# Nanobody mutations against the RQC P-site tRNA stabilizing factor

The target is the RQC P-site tRNA stabilizing factor from Oscillospiraceae, and the sequence used may cover only one domain of it. The binder is a nanobody (VHH).

Target sequence: MRLDKYLKVSRIIKRRTVANEVCDAGKAVVNGKVARASYDVKVGDVVELNFESRSVKFRVDKVVETIRKEDVSSMYTPL

Starting nanobody: QVQLQESGGGLVQAGGSLRLSCTTSGRTSSIYFISWFRQAPGEEREFVGAISGLFGITDYADSVKGRFTISRDNAKNTFYLQMNSLKTEDTAVYYCAADTASEGSPYDGYDYWGQGTQVTVSS

This is the structural model for those sequences.
Amino acid sequence: MRLDKYLKVSRIIKRRTVANEVCDAGKAVVNGKVARASYDVKVGDVVELNFESRSVKFRVDKVVETIRKEDVSSMYTPL
Amino acid sequence: QVQLQESGGGLVQAGGSLRLSCTTSGRTSSIYFISWFRQAPGEEREFVGAISGLFGITDYADSVKGRFTISRDNAKNTFYLQMNSLKTEDTAVYYCAADTASEGSPYDGYDYWGQGTQVTVSS
Repeated sequence: MRLDKYLKVSRIIKRRTVANEVCDAGKAVVNGKVARASYDVKVGDVVELNFESRSVKFRVDKVVETIRKEDVSSMYTPL
Repeated sequence: QVQLQESGGGLVQAGGSLRLSCTTSGRTSSIYFISWFRQAPGEEREFVGAISGLFGITDYADSVKGRFTISRDNAKNTFYLQMNSLKTEDTAVYYCAADTASEGSPYDGYDYWGQGTQVTVSS
């Protein structure tokens, strides 16, 4: 699954176009390496989103294309 | 069950600023996003921007980028819409809405809405 799609499906980011822009602006780091929006996300990946004033970090726990809205928090663990 | 209440609307001159508040209560830990919408008379409701409840990541409509800022105060369970460089076209009723972990709700929908607060920008 593409990183931008993962961020949208997991509801870390609301709109996929914003998830794409975050990745392609070089703000997404996966396992210590800057990742593009097209990066293929794997279970166990550690993702960091770096913004000007703050960072967000999590581990990928589940990679699925469809999930019930109430269950999306099972897709990741905040670090 | 989340309750939302907007406040801070009013009359302001073009070029001015106004800050809206959206106070949340109830099961606030279930909120994935708080979003702002606006609706002018005779028009459809328009997305303004969103902030993620857990991560604080923001998103804005192109019409307001660079002029509006969404922020939060976790201690007060309150989200803010700071509106700068206001234009007469920004005149609308502003709503906050919650996208939550509620069962059976549409995946991309909003489950809870505030009552709205009027913003009027005079020339």

The site on the target has a positively charged region, formed by Lys8, Arg11, Lys14, Arg15 and Lys69, and a largely hydrophobic patch around Ile12, Ile13, Phe51, Val56 and Tyr76. The nanobody meets it with all three CDR loops. Residues are numbered sequentially along each chain, without an antibody numbering scheme.

All structures and binding effects here are computed, not measured. Each design makes one mutation in the working design, meaning the best so far, and is compared with it.

## Design 1: Y32F

With Y32F in CDR1, predicted binding is about the same. Phe32 lies against the target's Arg11, Lys69 and Val72 as the tyrosine does, but loses the hydrogen bond to the Lys69 backbone. Elsewhere, the backbone of binder Thr100 bonds to Lys69, and binder Phe55 reaches target Pro78. The hydroxyl appears dispensable, though the working design keeps Tyr32.

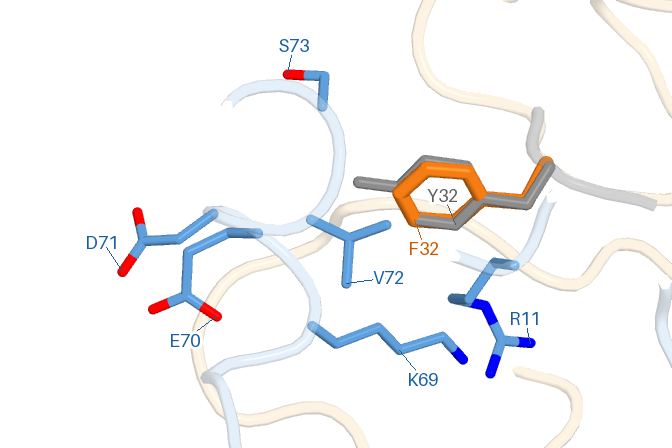
Y32F near target Arg11, Lys69 and Val72, with the old side chain in gray, the new one in orange and target residues in blue. Throughout, dashed lines are the polar contacts of just the one model drawn; only those that persist from model to model count as bonds in the text.

## Design 2: D59E

D59E in CDR2 is predicted to bind more tightly. Asp59 touches target Arg15 and Val18 and forms a salt bridge with Arg15. Glu59 trades that bridge for hydrogen bonds to the backbone of Lys14 and Arg15, and rests against Ile13, Lys14 and Val18. The binder's framework residue Phe47 now contacts Arg15 as well. The extra methylene probably lets the carboxylate reach the target's backbone amides. Glu59 is carried forward.

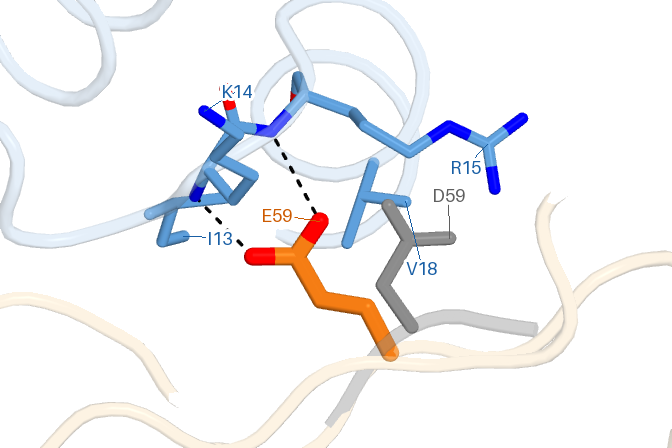
D59E with target Ile13, Lys14, Arg15 and Val18.

## Design 3: S105G

S105G in CDR3 leaves the nanobody about as likely to bind, by the model. Serine and glycine both only graze target Lys69, so there is little to lose. Binder Asp111 regains a salt bridge to Lys69 seen in the starting design, without evident benefit. Ser105 stays.

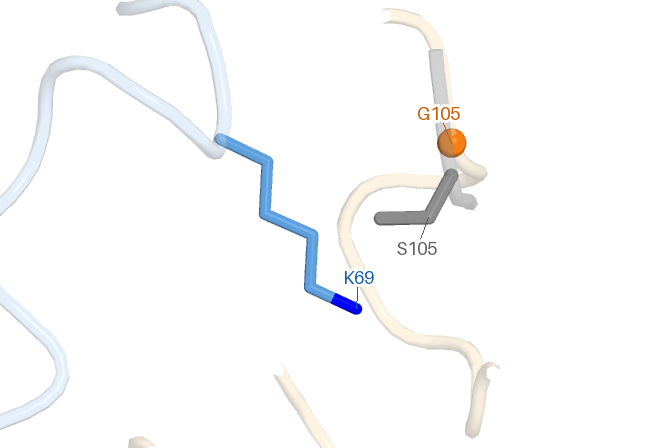
S105G beside target Lys69.

## Design 4: S52N

The model rates S52N, in CDR2, more likely to bind. Ser52 hardly reaches target Ile12, whereas Asn52 hydrogen-bonds to the backbone of Arg11 and Ile12. The longer amide side chain plausibly spans a gap that serine cannot. Binder Asp111 also pairs with target Lys69, while binder Asp108 loses a backbone hydrogen bond to target Lys14. Asn52 joins Glu59 in the working design.

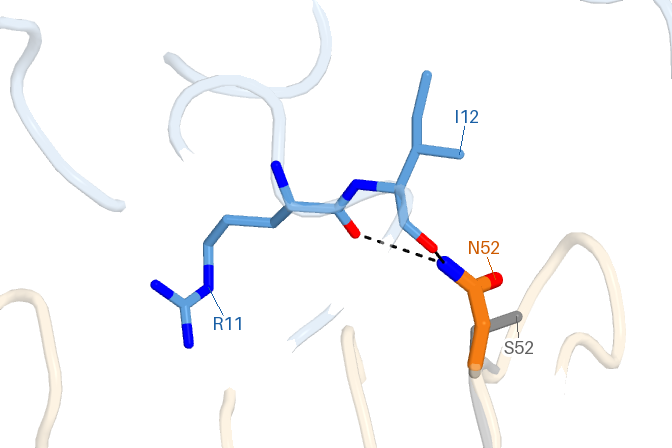
S52N with target Arg11 and Ile12.

## Design 5: Y32G

Y32G is predicted to bind more weakly. Tyr32 covers target Arg11, Lys69 and Val72 and bonds to the Lys69 backbone, while glycine retains only a marginal contact with Arg11. New contacts from binder Leu54 to target Tyr76 and from binder Thr100 to Lys69 do not make up the difference. Since phenylalanine is tolerated, the missing ring is the likely cause. The mutation is dropped.

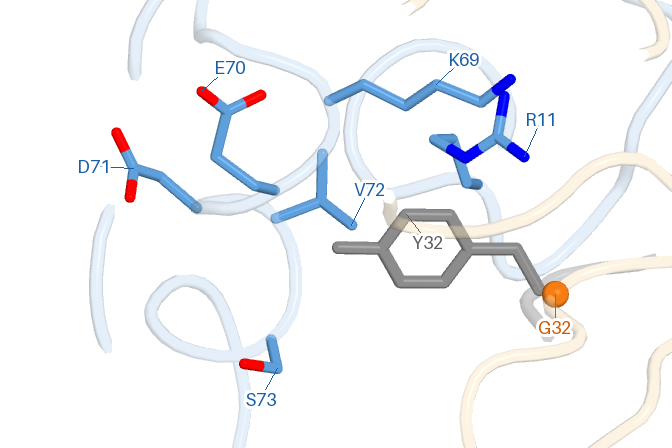
Y32G near target Arg11, Lys69 and Val72.

## Design 6: F55D

F55D in CDR2 makes binding far less likely, by the model. Phe55 sits among target Ile12, Val56, Tyr76 and Pro78. Aspartate keeps only the hydrogen bond from its backbone to target Arg54, and binder Phe33 also loses touch with Ile12. A short, charged side chain is presumably a poor match for this hydrophobic patch. Phe55 stays.

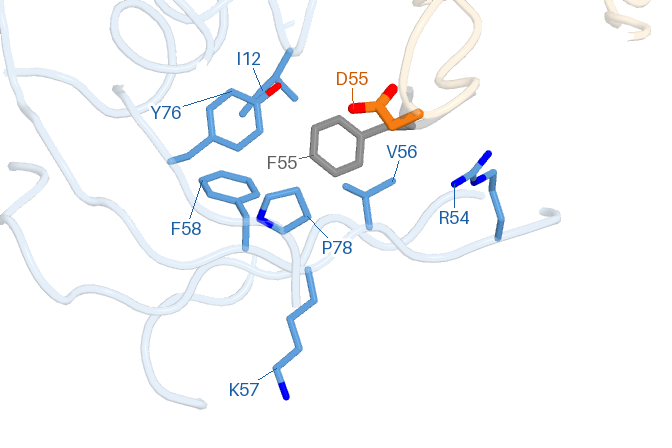
F55D with target Ile12, Arg54, Val56, Tyr76 and Pro78.

## Design 7: Y32E

Weaker binding is predicted for Y32E. Glu32 forms a salt bridge with target Arg11, but gives up the ring's packing and the hydrogen bond to the Lys69 backbone. Binder Leu54 gains contact with target Tyr76, and binder Thr100 and Ser105 bond to Lys69. Even beside basic residues, an aromatic ring seems worth more here than a complementary charge. Tyr32 is retained.

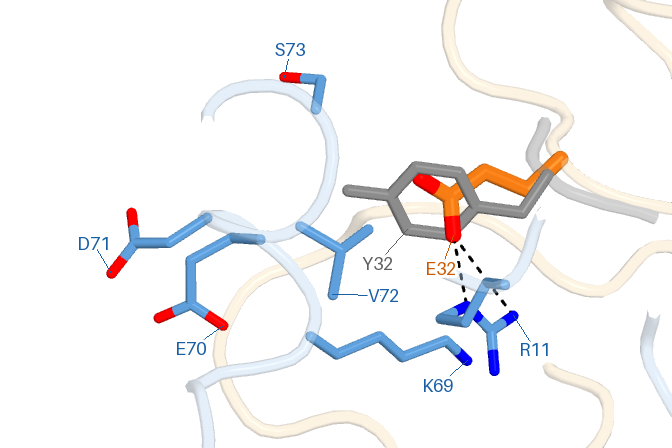
Y32E near target Arg11, Lys69 and Val72.

## Design 8: D111G

D111G in CDR3 has little effect on predicted binding. The salt bridge from Asp111 to target Lys69 disappears, and glycine makes no lasting contact. Meanwhile, binder Ser105 bonds to Lys69, and binder Glu103 is no longer near the like charge of target Glu70. These shifts may offset the loss, or the bridge may contribute little. The working design keeps Asp111.

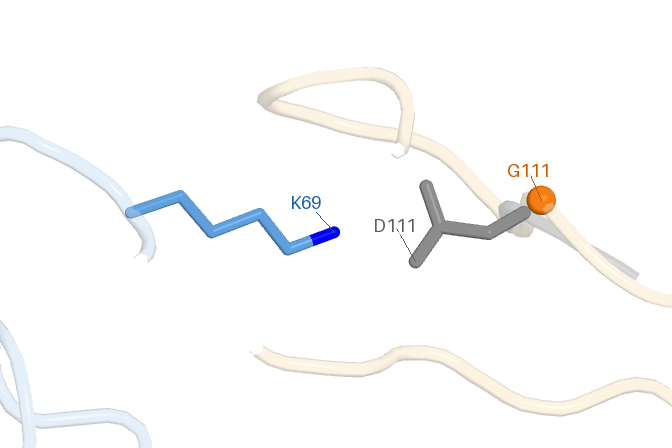
D111G beside target Lys69.

## Design 9: S102R

With S102R in CDR3, the nanobody is predicted to bind about as tightly as before. Like serine, arginine only brushes target Glu70, and no salt bridge forms despite their opposite charges. The mutation is not kept.

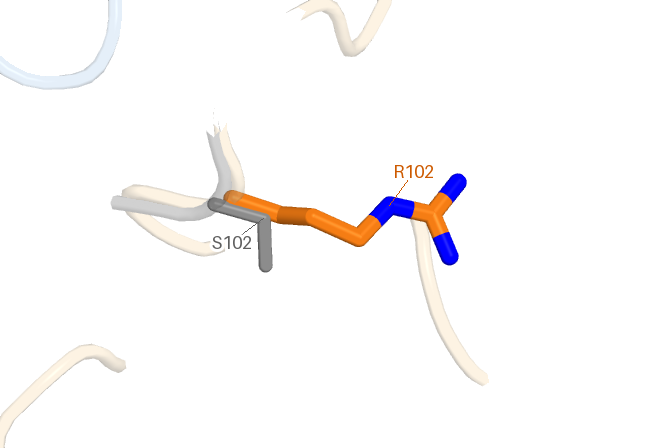
S102R, with no target residue close enough to be drawn.

## Design 10: F33E

F33E in CDR1 is predicted to bind much more weakly. Phe33 lies along target Arg11, Ile12, Ile13 and Lys14, whereas Glu33 contacts only Lys14, forming a salt bridge. Binder Glu59 and Tyr110 lose their packing against that lysine, and binder Asp108 loses its bridge to target Lys8. New contacts in CDR2 do not compensate. The ring probably both covers this loop and supports the binder side chains around it, and it stays.

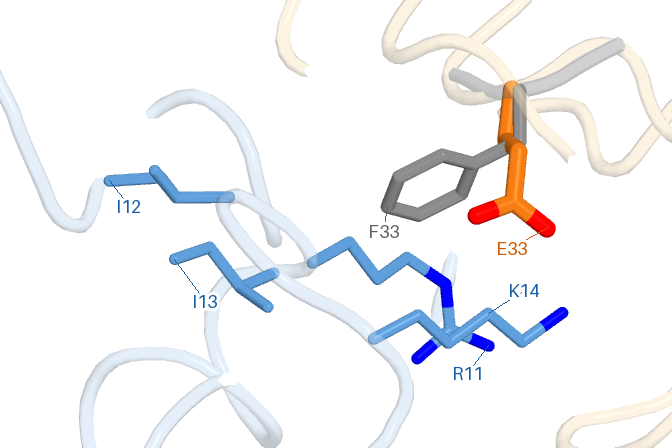
F33E with target Arg11, Ile12, Ile13 and Lys14.

## Design 11: F55N

By the model, F55N is far less likely to bind. Asn55 preserves the backbone hydrogen bond to target Arg54 but none of the ring's hydrophobic contacts, and binder Phe33 again parts from target Ile12. Because asparagine is neutral, charge alone is unlikely to explain the result with aspartate. The working design is unchanged.

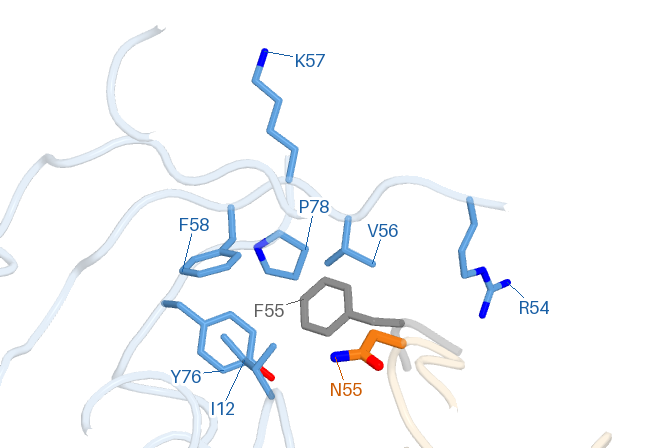
F55N with target Ile12, Arg54, Val56, Tyr76 and Pro78.

## Design 12: F55Q

F55Q gives much weaker predicted binding. The longer glutamine touches target Val56 and keeps the backbone bond to Arg54, but misses Ile12, Tyr76 and Pro78. Together, the polar replacements suggest that this patch needs a broad nonpolar surface. Phe55 remains.

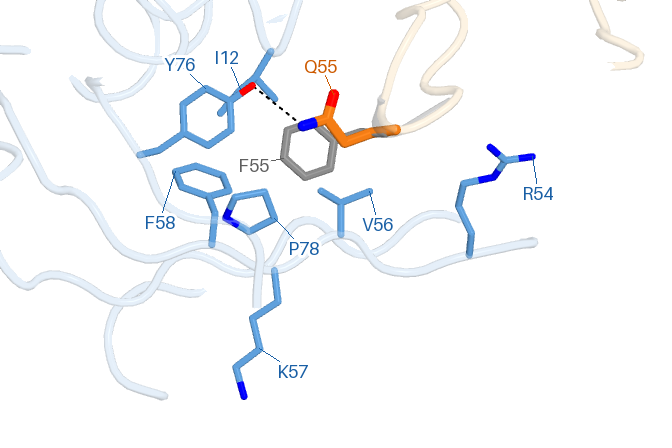
F55Q with target Ile12, Arg54, Val56, Tyr76 and Pro78.

## Design 13: E59V

E59V leaves the nanobody far less likely to bind, by the model. Valine still touches target Val18, but loses contact with Ile13 and Lys14, and its side chain cannot accept hydrogen bonds from the backbone of Lys14 and Arg15. Hydrophobic contact alone appears insufficient here. Glu59 is retained.

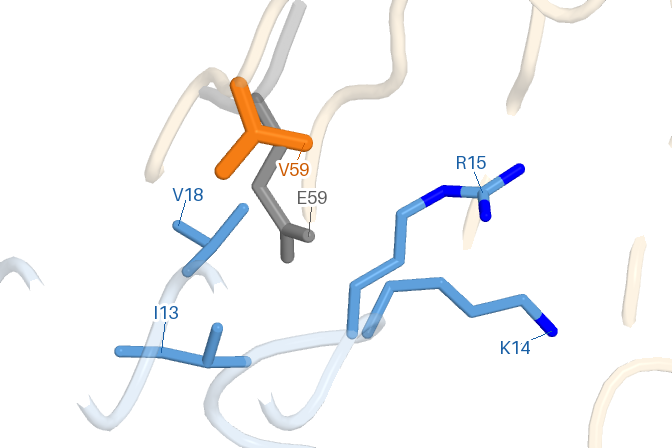
E59V with target Ile13, Lys14, Arg15 and Val18.

## Design 14: E59D

E59D, which restores the starting residue, is predicted to bind more weakly. Aspartate returns to its salt bridge with target Arg15 and forfeits the backbone hydrogen bonds, although binder Ala50 and Tyr110 gain contacts with target Lys14. The penalty is smaller than with valine, suggesting that a carboxylate helps and that glutamate's reach helps further. Glu59 stays.

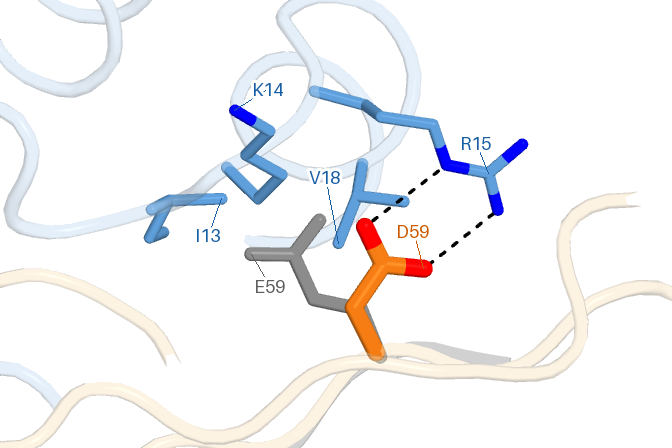
E59D with target Ile13, Lys14, Arg15 and Val18.

## Design 15: Y32F

Y32F, now alongside Asn52 and Glu59, leaves predicted binding essentially unchanged. The ring holds its contacts with target Arg11, Lys69 and Val72 without the hydroxyl's hydrogen bond. Binder Leu54 and Thr100 gain the same contacts as with Gly32 and Glu32, which points to the ring as the difference between these outcomes. The working design keeps tyrosine.

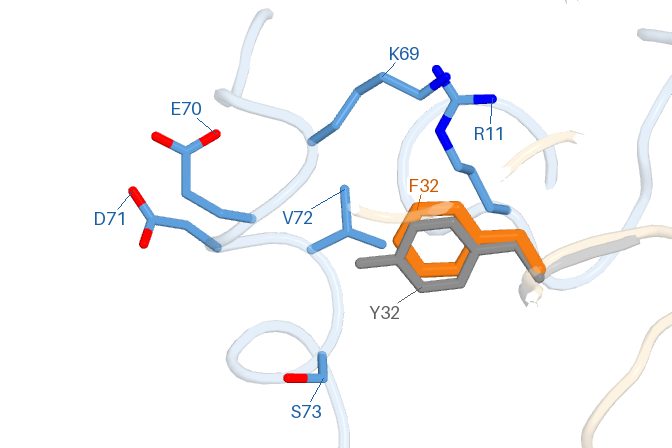
Y32F near target Arg11, Lys69 and Val72.

## Design 16: S102P

S102P is less likely to bind, by the model. It removes only a faint contact with target Glu70, while binder Thr100 and Asp108 gain backbone hydrogen bonds to the target. The contacts do not explain the result. Since arginine is tolerated, proline may be restricting the CDR3 backbone unfavorably. Ser102 remains.

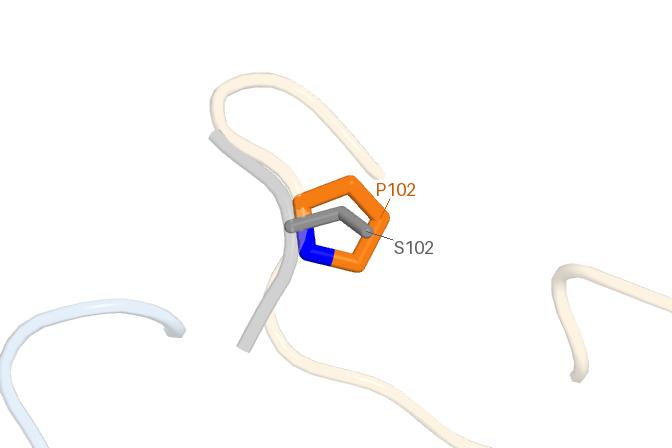
S102P, with no target residue close enough to be drawn.

## Design 17: D99W

D99W in CDR3 makes the nanobody far less likely to bind, by the model. Asp99 forms salt bridges with target Arg11, Lys14 and Lys69. With tryptophan, the model cannot place the nanobody reliably, so its contacts are unknown. Lost charge, added bulk or both could be responsible. Asp99 is kept.

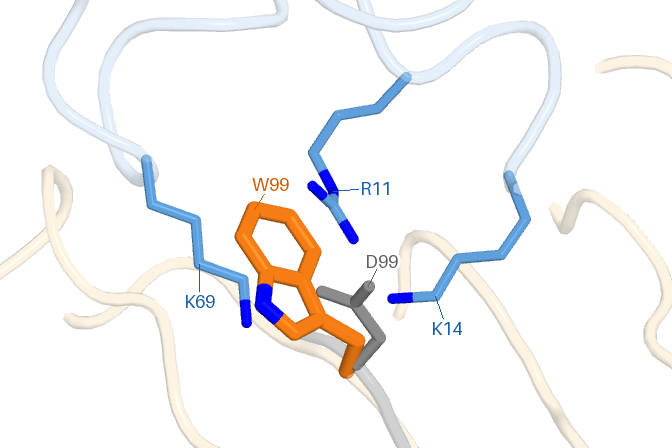
D99W laid onto the earlier design's pose, with target Arg11, Lys14 and Lys69.

## Design 18: P106Y

P106Y in CDR3 is predicted to bind more tightly. Pro106 offers a backbone hydrogen bond to target Lys69, whereas Tyr106 lies against target Thr66, Ile67 and Arg68. The backbones of binder Thr100 and Ser105 now bond to Lys69, and that of binder Gly104 to target Glu70. The gain may come from the ring's added surface, from freeing the loop of proline's constraint, or from both. Tyr106 is carried forward.

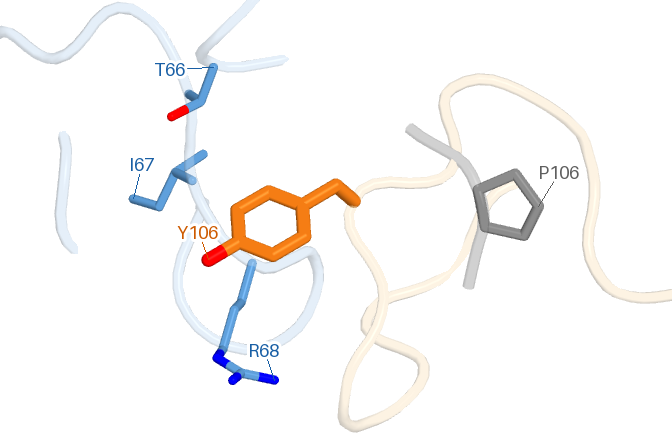
P106Y with target Thr66, Ile67 and Arg68, the old binder laid onto the new pose.

## The final design: S52N, D59E and P106Y

The best design combines S52N, D59E and P106Y. By the model, it is far more likely to bind than the starting nanobody, and its interface is predicted with confidence.

Final sequence: QVQLQESGGGLVQAGGSLRLSCTTSGRTSSIYFISWFRQAPGEEREFVGAINGLFGITEYADSVKGRFTISRDNAKNTFYLQMNSLKTEDTAVYYCAADTASEGSYYDGYDYWGQGTQVTVSS

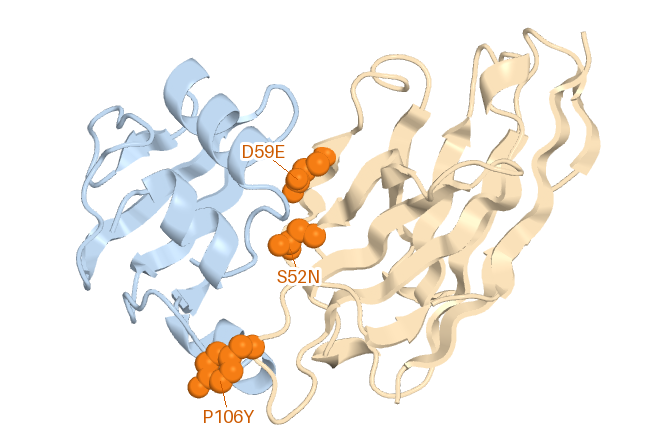
The final complex, with the target in pale blue, the binder in pale orange and the side chains that differ from the start as orange spheres.

## What this target wants from a binder

The predictions favor aromatic side chains at binder positions 33 and 55, covering the target's Arg11 to Lys14 loop and its hydrophobic patch around Val56 and Tyr76. They also favor a ring at position 32, where tyrosine and phenylalanine do about equally well, and tyrosine over proline at 106, beside target Thr66 to Arg68.

The favored polar side chains are long enough to reach the target's backbone: asparagine at 52 and glutamate at 59. Binder Asp99, among the target's basic residues, appears worth preserving, although tryptophan is the only alternative tried. The salt bridge from binder Asp111 seems dispensable, and glycine at 105 and arginine at 102 make little difference.

The predictions argue against polar replacements at 55, glycine at 32, shorter side chains at 59, tryptophan at 99 and proline at 102. Despite the site's positive charge, they also disfavor trading a ring for an acid: glutamate at either 32 or 33 gains a salt bridge, yet is predicted to bind more weakly.